# Mutating a minibinder against a Ruegeria AraC/XylS-type protein

The surface this binder covered was mostly helical, with a few loop residues along its edge. It mixed hydrophobic and aromatic side chains with polar and charged ones, and it belonged to an HTH AraC/XylS-type domain-containing protein from Ruegeria. The binder, 93 residues long, faced it with its second and third helices and the loop between them.

Target sequence: MPGQNAERRVDIVALTDVVDALVRDGRATIQSVAKEMGMSSRSLQRYLAVSGFTFSDIRNQAVNHAAMTMLTHSELSIAAVSKRLGYNNPSSFTRAFVRWNGATPGIYRRQMLKKKS

Starting binder: MSEEEKELEEAIKEIAKLRKEIMRLAAKLGLDNEKLADEVKDLFEFAFIFGDRARRQPGAVPLANKFARRQLEKLRRRRKELRDKLRERRRRR

A model of the two together, with the target as the first chain:
Amino acid sequence: MPGQNAERRVDIVALTDVVDALVRDGRATIQSVAKEMGMSSRSLQRYLAVSGFTFSDIRNQAVNHAAMTMLTHSELSIAAVSKRLGYNNPSSFTRAFVRWNGATPGIYRRQMLKKKS
Amino acid sequence: MSEEEKELEEAIKEIAKLRKEIMRLAAKLGLDNEKLADEVKDLFEFAFIFGDRARRQPGAVPLANKFARRQLEKLRRRRKELRDKLRERRRRR
């Protein structure tokens, strides 16, 4: 019986750390994350589904986290941040960022740098 | 504290409460508590991790709230499922 998750418990902290690392190279896929976790893509996907999450949920949280970090802790252009995170173009990245945060990457960067003393 | 930040804080508290209630209901039904406990613990741990990130990066609060709302919906559905099963068991006695 494939996909029986009872024998292996996923370490959530390890999973989120792996996803965080891979999104910074624009390479976070179900396949690459599963490989780093030492499990099959099918097993990871089934685990997430049983736990009530999609892989996209986890990835989007990690991408947003990385984006905000890069915007506030580097001088990378918006285009460079977008490219590093694996977006085909800055417009796609900007739309996702606005959807997640309610502000454009440029506005977010300015607001966060203004808050730093 | 913004309304969104308040919403997120309350969602995390509610997720923790639902986890405890689901475990109580599962125990009354004699279900495999280890597997269910792991599932609801994972839901809480994800919410906690993403909530902590939102506290460090205030722009992340809207996305964290969207995620927490989905987790709440799933936990409430699981609670309802267990309550319904308990009611069915009582009627058949």
């Amino acid at each position: 019986m494939p996909g029986q998750n009872a024998e292996r418990r996923v370490d959530i902290v390890a999973l989120t750390d792996v996803v965080d690392a891979l999104v910074r190279d624009g390479r976070a896929t179900i396949q690459s994350v599963a490989k780093e976790m030492g499990m099959s893509s099918r097993s990871l996907q089934r685990y997430l589904a049983v736990s009530g999450f999609t892989f996209s949920d986890i990835r989007n949280q990690a991408v947003n986290h990385a984006a905000m970090t890069m915007l506030t802790h580097s001088e990378l252009s918006i285009a460079a941040v977008s490219k590093r995170l694996g977006y085909n173009n800055p417009s796609s990245f900007t739309r996702a960022f606005v959807r997640w945060n309610g502000a454009t990457p440029g506005i977010y960067r300015r607001q966060m740098l203004k808050k730093k003393s | 504290m913004s309304e969104e930040e308040k919403e997120l804080e309350e969602a995390i508290k509610e997720i923790a409460k639902l986890r405890k209630e689901i475990m109580r209901l599962a125990a009354k039904l004699g279900l495999d508590n280890e597997k269910l406990a792991d599932e609801v613990k994972d839901l809480f741990e994800f919410a906690f991790i993403f909530g902590d990130r939102a506290r460090r990066q205030p722009g992340a609060v809207p996305l964290a709230n969207k995620f927490a709302r989905r987790q709440l919906e799933k936990l409430r559905r699981r609670r309802k499922e267990l309550r319904d099963k308990l009611r069915e068991r009582r009627r058949r006695r």

All structures and changes in binding here came from computation, not measurement. At each step, a script mutated the best design so far, the parent sequence, and the variant was compared with that parent.

## Step 1: L63I

The predicted effect of L63I on binding was detrimental. On the binder's third helix, L63 had packed against target Q61, N64 and W100. Isoleucine is just as hydrophobic but branches closer to the backbone, which may have spoiled the fit. The variant could not be placed reliably on the target and was dropped.

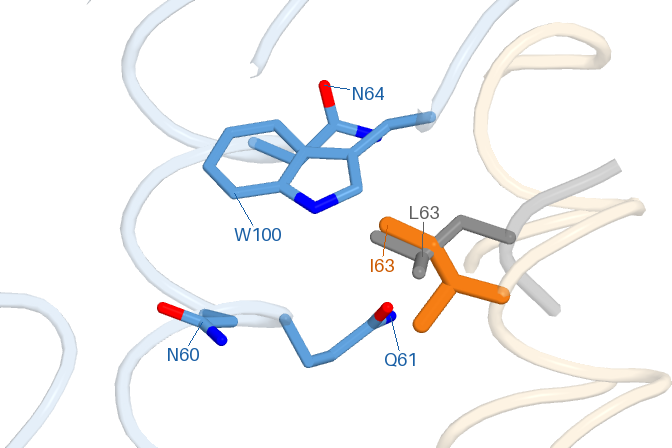
L63I beside target N60, Q61, N64 and W100, with the old side chain gray, the new one orange and target residues blue. Dashes in these pictures mark polar contacts in a single prediction; the discussion ignores those that don't recur across predictions.

## Step 2: Q71H

Q71H was a predicted loss for binding. Farther along the third helix, Q71 had rested against F53 in a target loop. With histidine, the binder's position was too uncertain to reveal what had changed, so the parent sequence stayed.

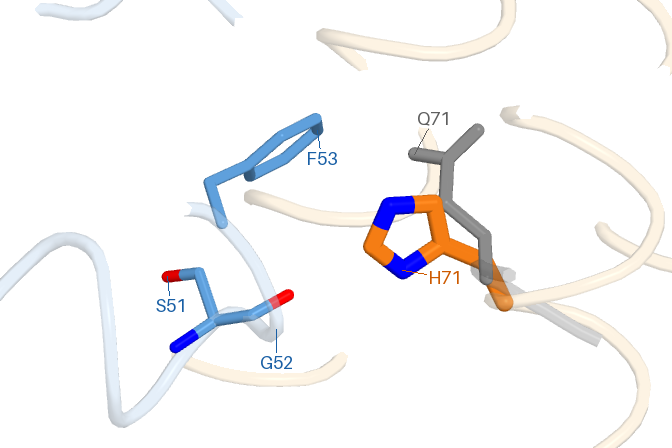
Q71H near target S51, G52 and F53.

## Step 3: E39A, F50Q, R53K and Q71H

With E39A, F50Q, R53K and Q71H, the binder likely ranked alongside the parent sequence. On the second helix, K53 preserved arginine's salt bridge to target D20 and its packing on H65, while Q50 still met target Q61. A39 and H71 only grazed the target.

Binder K41 no longer sat near the like-charged target R9, but binder D42 lost its salt bridge to that arginine. Such changes may have offset each other. Q71H was tolerated in this company, though none of the mutations was kept.

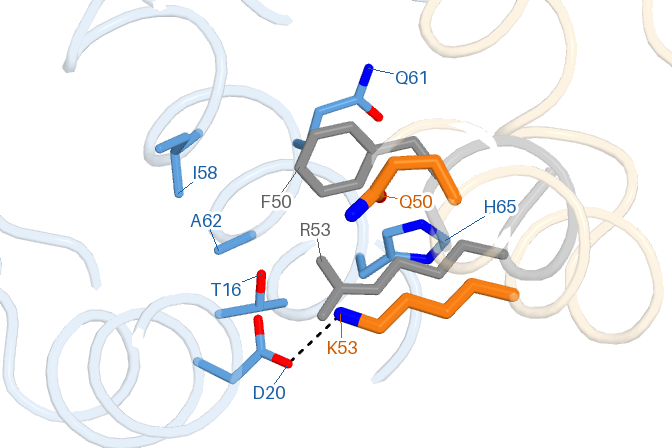
R53K and F50Q near target T16, D20, Q61 and H65.

## Step 4: L63F

On this prediction, L63F would make binding weaker. An aromatic ring could in principle pack well where leucine had met target Q61, N64 and W100, but in this parent it yielded no dependable model of the complex. Leucine stayed.

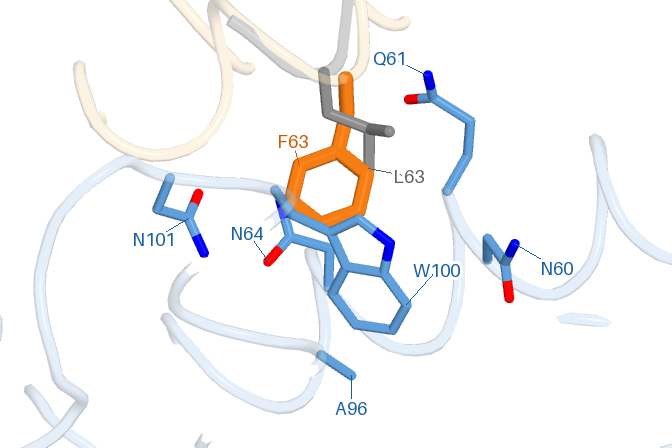
L63F, laid onto the earlier design's pose, near target N60, Q61, N64 and W100.

## Step 5: K41E, F46K, I49V and R53Q

The computed effect of K41E, F46K, I49V and R53Q was strongly detrimental, and no convincing complex emerged. All four sat on the second helix. K41E reversed a charge near target R9, and I49V trimmed a side chain that only brushed target I12 and T16.

The likelier culprits were F46K, which put a charge where phenylalanine had packed on hydrophobic target I12, F53 and I58, and R53Q, which removed the charge paired with target D20. Their effects could not be separated, and the set was discarded.

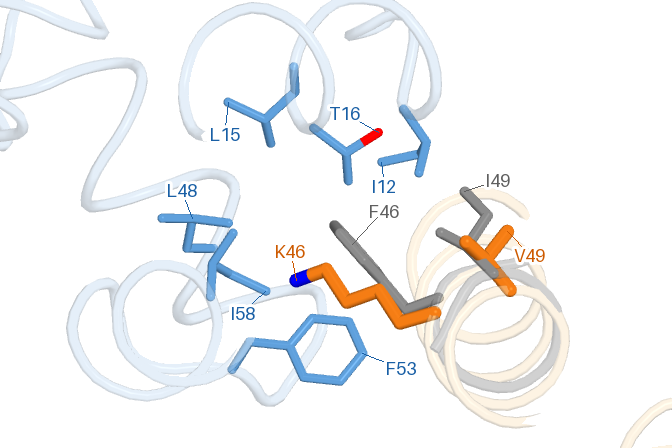
F46K and I49V, laid onto the earlier design's pose, near target I12, T16, F53 and I58.

## Step 6: R53K

R53K was a large predicted loss for binding. Arginine had paired with target D20 and packed on H65, whereas the lysine variant had no trustworthy placement. Lysine had made both contacts in step 3, so they did not explain the drop. The parent sequence was retained.

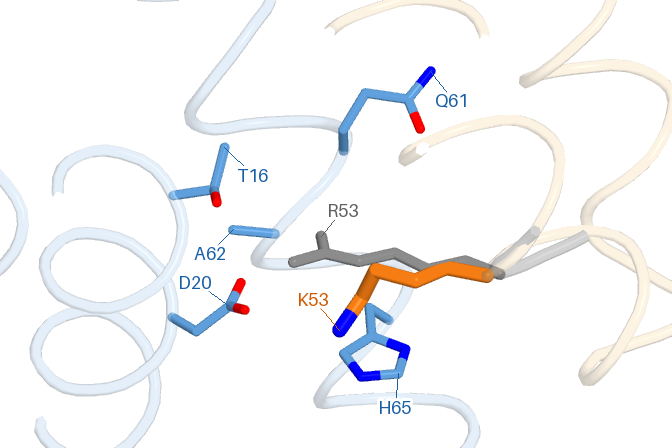
R53K, laid onto the earlier design's pose, near target D20 and H65.

## Step 7: L63K

With L63K, the binder likely ranked far below the parent sequence. Its placement was unresolved, and it was rejected. Burying a charge where leucine had covered target Q61, N64 and W100 would plausibly be costly.

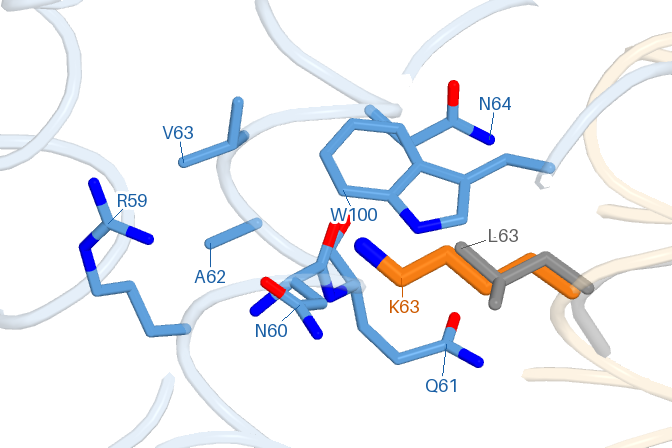
L63K, laid onto the earlier design's pose, near target Q61, N64 and W100.

## Step 8: L63G

According to the prediction, L63G would weaken binding. Glycine left no side chain to pack on target Q61, N64 and W100, and it also tends to destabilize helices. Either could account for the uncertain complex. The mutation was not kept.

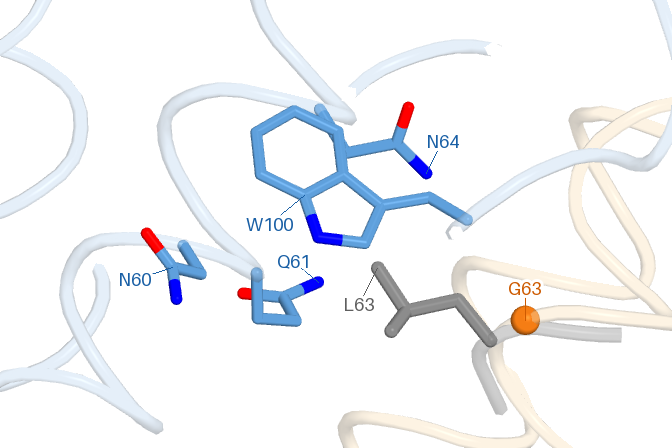
L63G near target N60, Q61, N64 and W100.

## Step 9: L63V

The modelled effect of L63V on binding was unfavorable, again without a reliable complex. Valine is shorter than leucine and branched like isoleucine, so it may have fallen short of the patch around target W100. Hydrophobicity alone did not seem enough, and L63 remained.

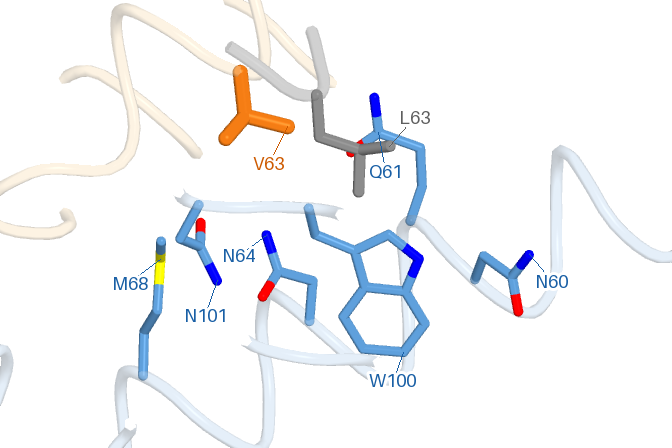
L63V near target Q61, N64 and W100.

## Step 10: F67W

F67W was a predicted loss for binding. One helical turn beyond binder position 63, F67 had lain against target D57 and Q61. Tryptophan may have been too bulky there, though the model was too uncertain to confirm it. Phenylalanine stayed.

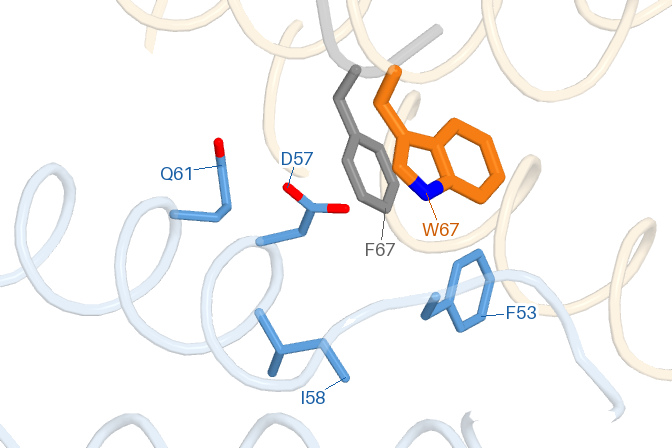
F67W near target F53, D57, I58 and Q61.

## Step 11: Q71D

With Q71D, the binder was expected to rank below the parent sequence. Aspartate is shorter than glutamine and charged, perhaps a poor replacement beside the ring of target F53. The variant found no well-defined position on the target and was set aside.

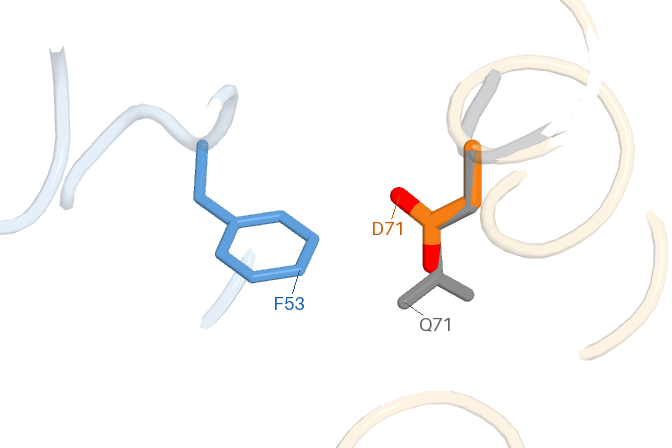
Q71D, laid onto the earlier design's pose, near target F53.

## Step 12: E39A, D42L, F46Y and L63F

On this prediction, E39A, D42L, F46Y and L63F would make binding stronger. Binder D42 had formed a salt bridge with target R9 and a hydrogen bond to Y47. Leucine gave up both, kept the packing on target I12 and Y47, and added S51 and F53, suggesting that this largely hydrophobic patch suited a nonpolar side chain.

Y46 retained phenylalanine's partners, and A39 packed on target S51 as well as V50. F63 added target N60 to leucine's contacts, while binder P58 gained a backbone hydrogen bond to target Y108. L63F had fared worse alone, so its value apparently depended on context. No single mutation could take the credit, and all four entered the parent sequence.

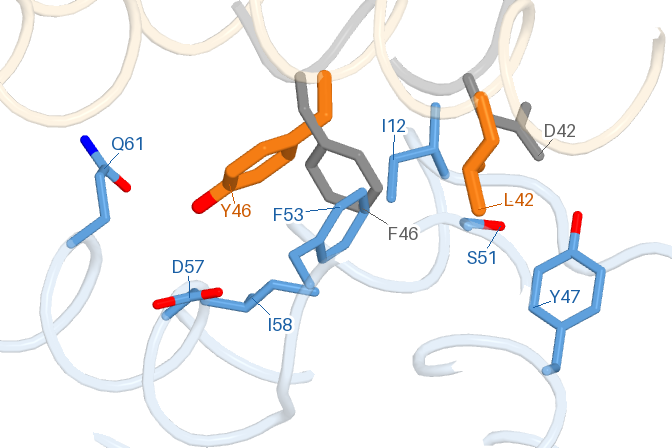
F46Y and D42L near target I12, Y47, S51, F53 and I58.

## Step 13: K74F

The predicted effect of K74F on binding was favorable. On the third helix, K74 had hydrogen-bonded to the backbone of target G52. Phenylalanine instead packed on G52 and S51. Glycine leaves its backbone exposed, which may have offered the ring a flat resting place.

Binder A39 also gained a backbone hydrogen bond to target S51, and binder F67 recovered packing on target D57 that had lapsed in step 12. K74F was carried forward.

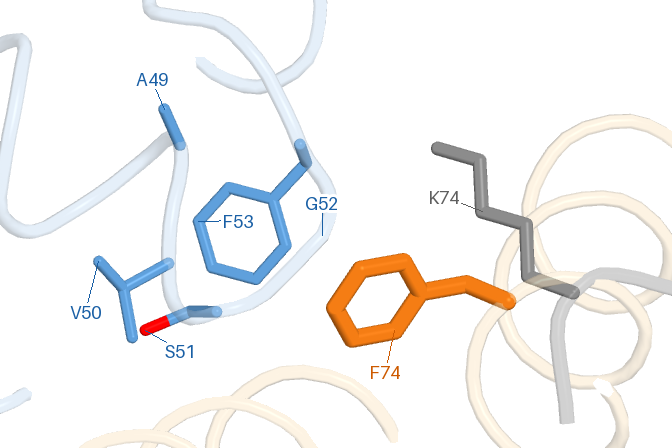
K74F near target V50, S51, G52 and F53.

## Step 14: P58Y

P58Y was a large computed loss for binding. In the binder's loop, tyrosine kept proline's backbone hydrogen bond to target Y108 and its packing on M112, and even reached K115. Elsewhere, binder A39 lost its hydrogen bond to target S51, and binder F63 lost touch with target N60.

The local contacts did not explain so large a drop. Proline's rigidity may have held the loop in a useful shape, and it was retained.

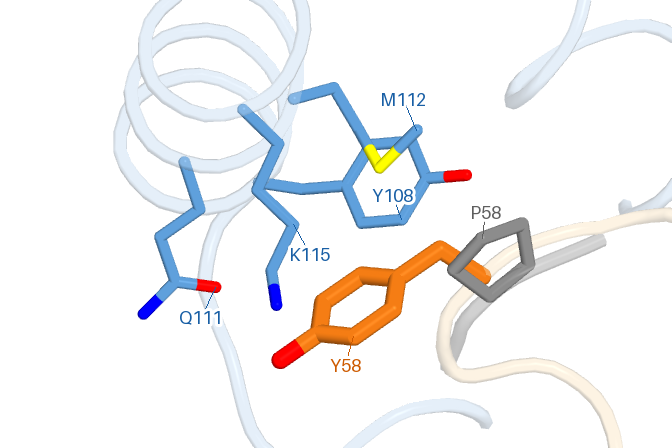
P58Y near target Y108, Q111, M112 and K115.

## Step 15: F50L, R53K, Q57I and R70K

With F50L, R53K, Q57I and R70K, the binder likely ranked far above the parent sequence. In the binder's loop, I57 gave up glutamine's hydrogen bonds to target H65 and T69 but kept packing on H65 and M68, a reasonable setting for a nonpolar side chain. L50 packed on target Q61, which F50 had by then only skimmed.

K53 and K70 preserved the salt bridges to target D20 and D57, respectively, although K53 no longer packed on H65. Binder Y46 and I49 picked up target T16 and V13, and F63 gained a backbone hydrogen bond to target Q61. The set may have seated the binder more snugly, even though R53K alone had fared badly in the starting design. All four were carried forward.

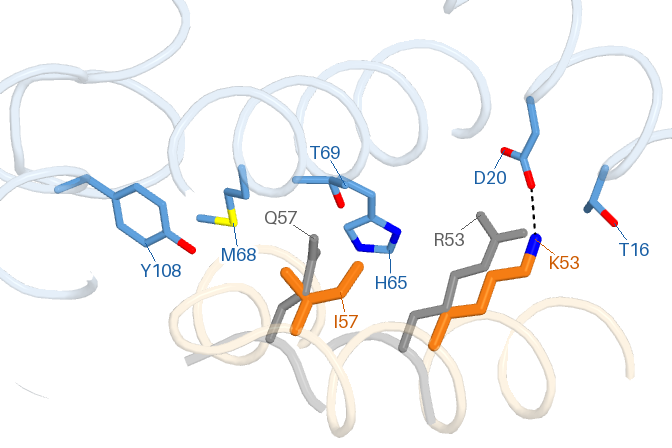
Q57I and R53K near target D20, H65, M68 and T69.

## Step 16: L42W

By this prediction, L42W would make binding weaker. Tryptophan kept all of leucine's partners, added target V10, L15, L48 and I58, and hydrogen-bonded to the V10 backbone. The wider contacts did not account for the result, though the large ring may have crowded the patch. Leucine stayed.

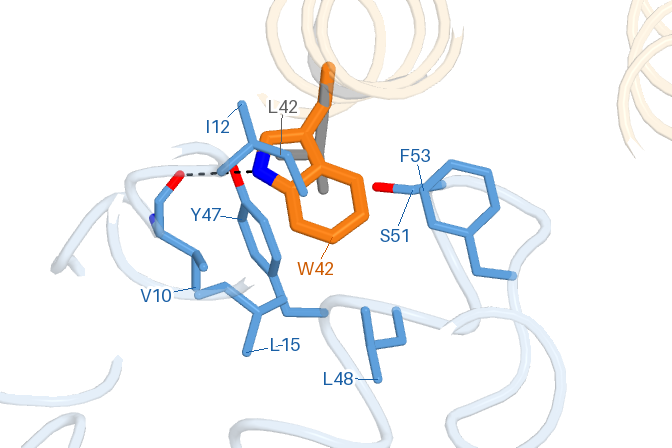
L42W among target V10, I12, L15, Y47, L48, S51 and F53.

## Step 17: V61A

The modelled effect of V61A on binding was neutral. Neither valine nor alanine at this position on the binder's third helix touched the target consistently, which probably explained the tolerance. Binder K53 regained packing on target H65, but the parent sequence was unchanged.

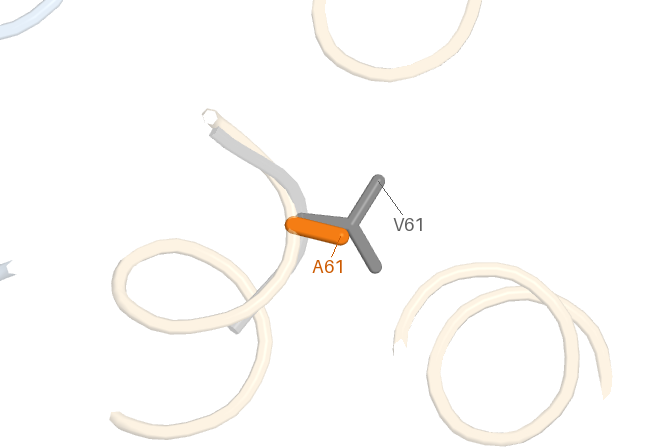
V61A, with no target residue close enough to be drawn.

## Step 18: L43M, E45D, Y46L and L50A

Together, L43M, E45D, Y46L and L50A were a large predicted loss for binding. Along the second helix, M43 met target S51 where leucine had met F53, and D45 still touched target I12. L46 kept target I12, F53 and I58 but lost T16, while A50 hardly reached target Q61.

Binder L42 also lost target F53, and binder Q71 lost its hydrogen bond to the target's G52 backbone. Thinner packing was a plausible cause, though no mutation could be singled out. The set was rejected.

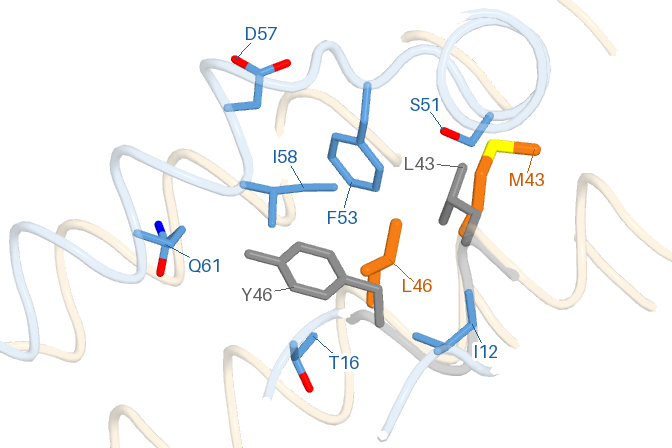
Y46L and L43M near target I12, T16, S51, F53 and I58.

## What this target wants from a binder

The best design came from step 15 and carried E39A, D42L, F46Y, F50L, R53K, Q57I, L63F, R70K and K74F. It was predicted to bind far better than the start, with a confidently modelled interface.

Final binder: MSEEEKELEEAIKEIAKLRKEIMRLAAKLGLDNEKLADAVKLLFEYAFILGDKARRIPGAVPFANKFARKQLEFLRRRRKELRDKLRERRRRR

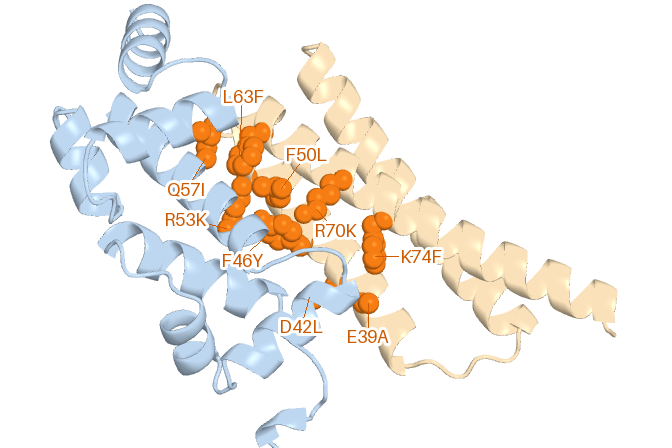
The final complex, with the target pale blue, the binder pale orange and side chains that differ from the start as orange spheres.

The predictions favored a hydrophobic face on the binder's second helix, with leucines at 42 and 43 and an aromatic ring at 46 covering the patch around target I12, Y47, F53 and I58. A small A39 met target V50 and S51, and L50 met target Q61. Positive side chains at binder 53 and 70 paired with target D20 and D57. Much of this evidence came from grouped mutations.

In the binder's loop, the models favored proline at 58 and accommodated isoleucine at 57 against target H65 and M68. On the third helix, they favored leucine or, in the right context, phenylalanine at 63 against target W100, phenylalanine at 67 and glutamine at 71. Phenylalanine at 74, over target S51 and G52, was the only improvement traced to a single mutation.

The predictions argued against tryptophan at binder 42 or 67, tyrosine at 58, aspartate at 71, and glycine, lysine, valine or isoleucine at 63. R53K, L63F and Q71H each fared worse alone than in combination, so the predictions favored judging such mutations within the sequence that will carry them.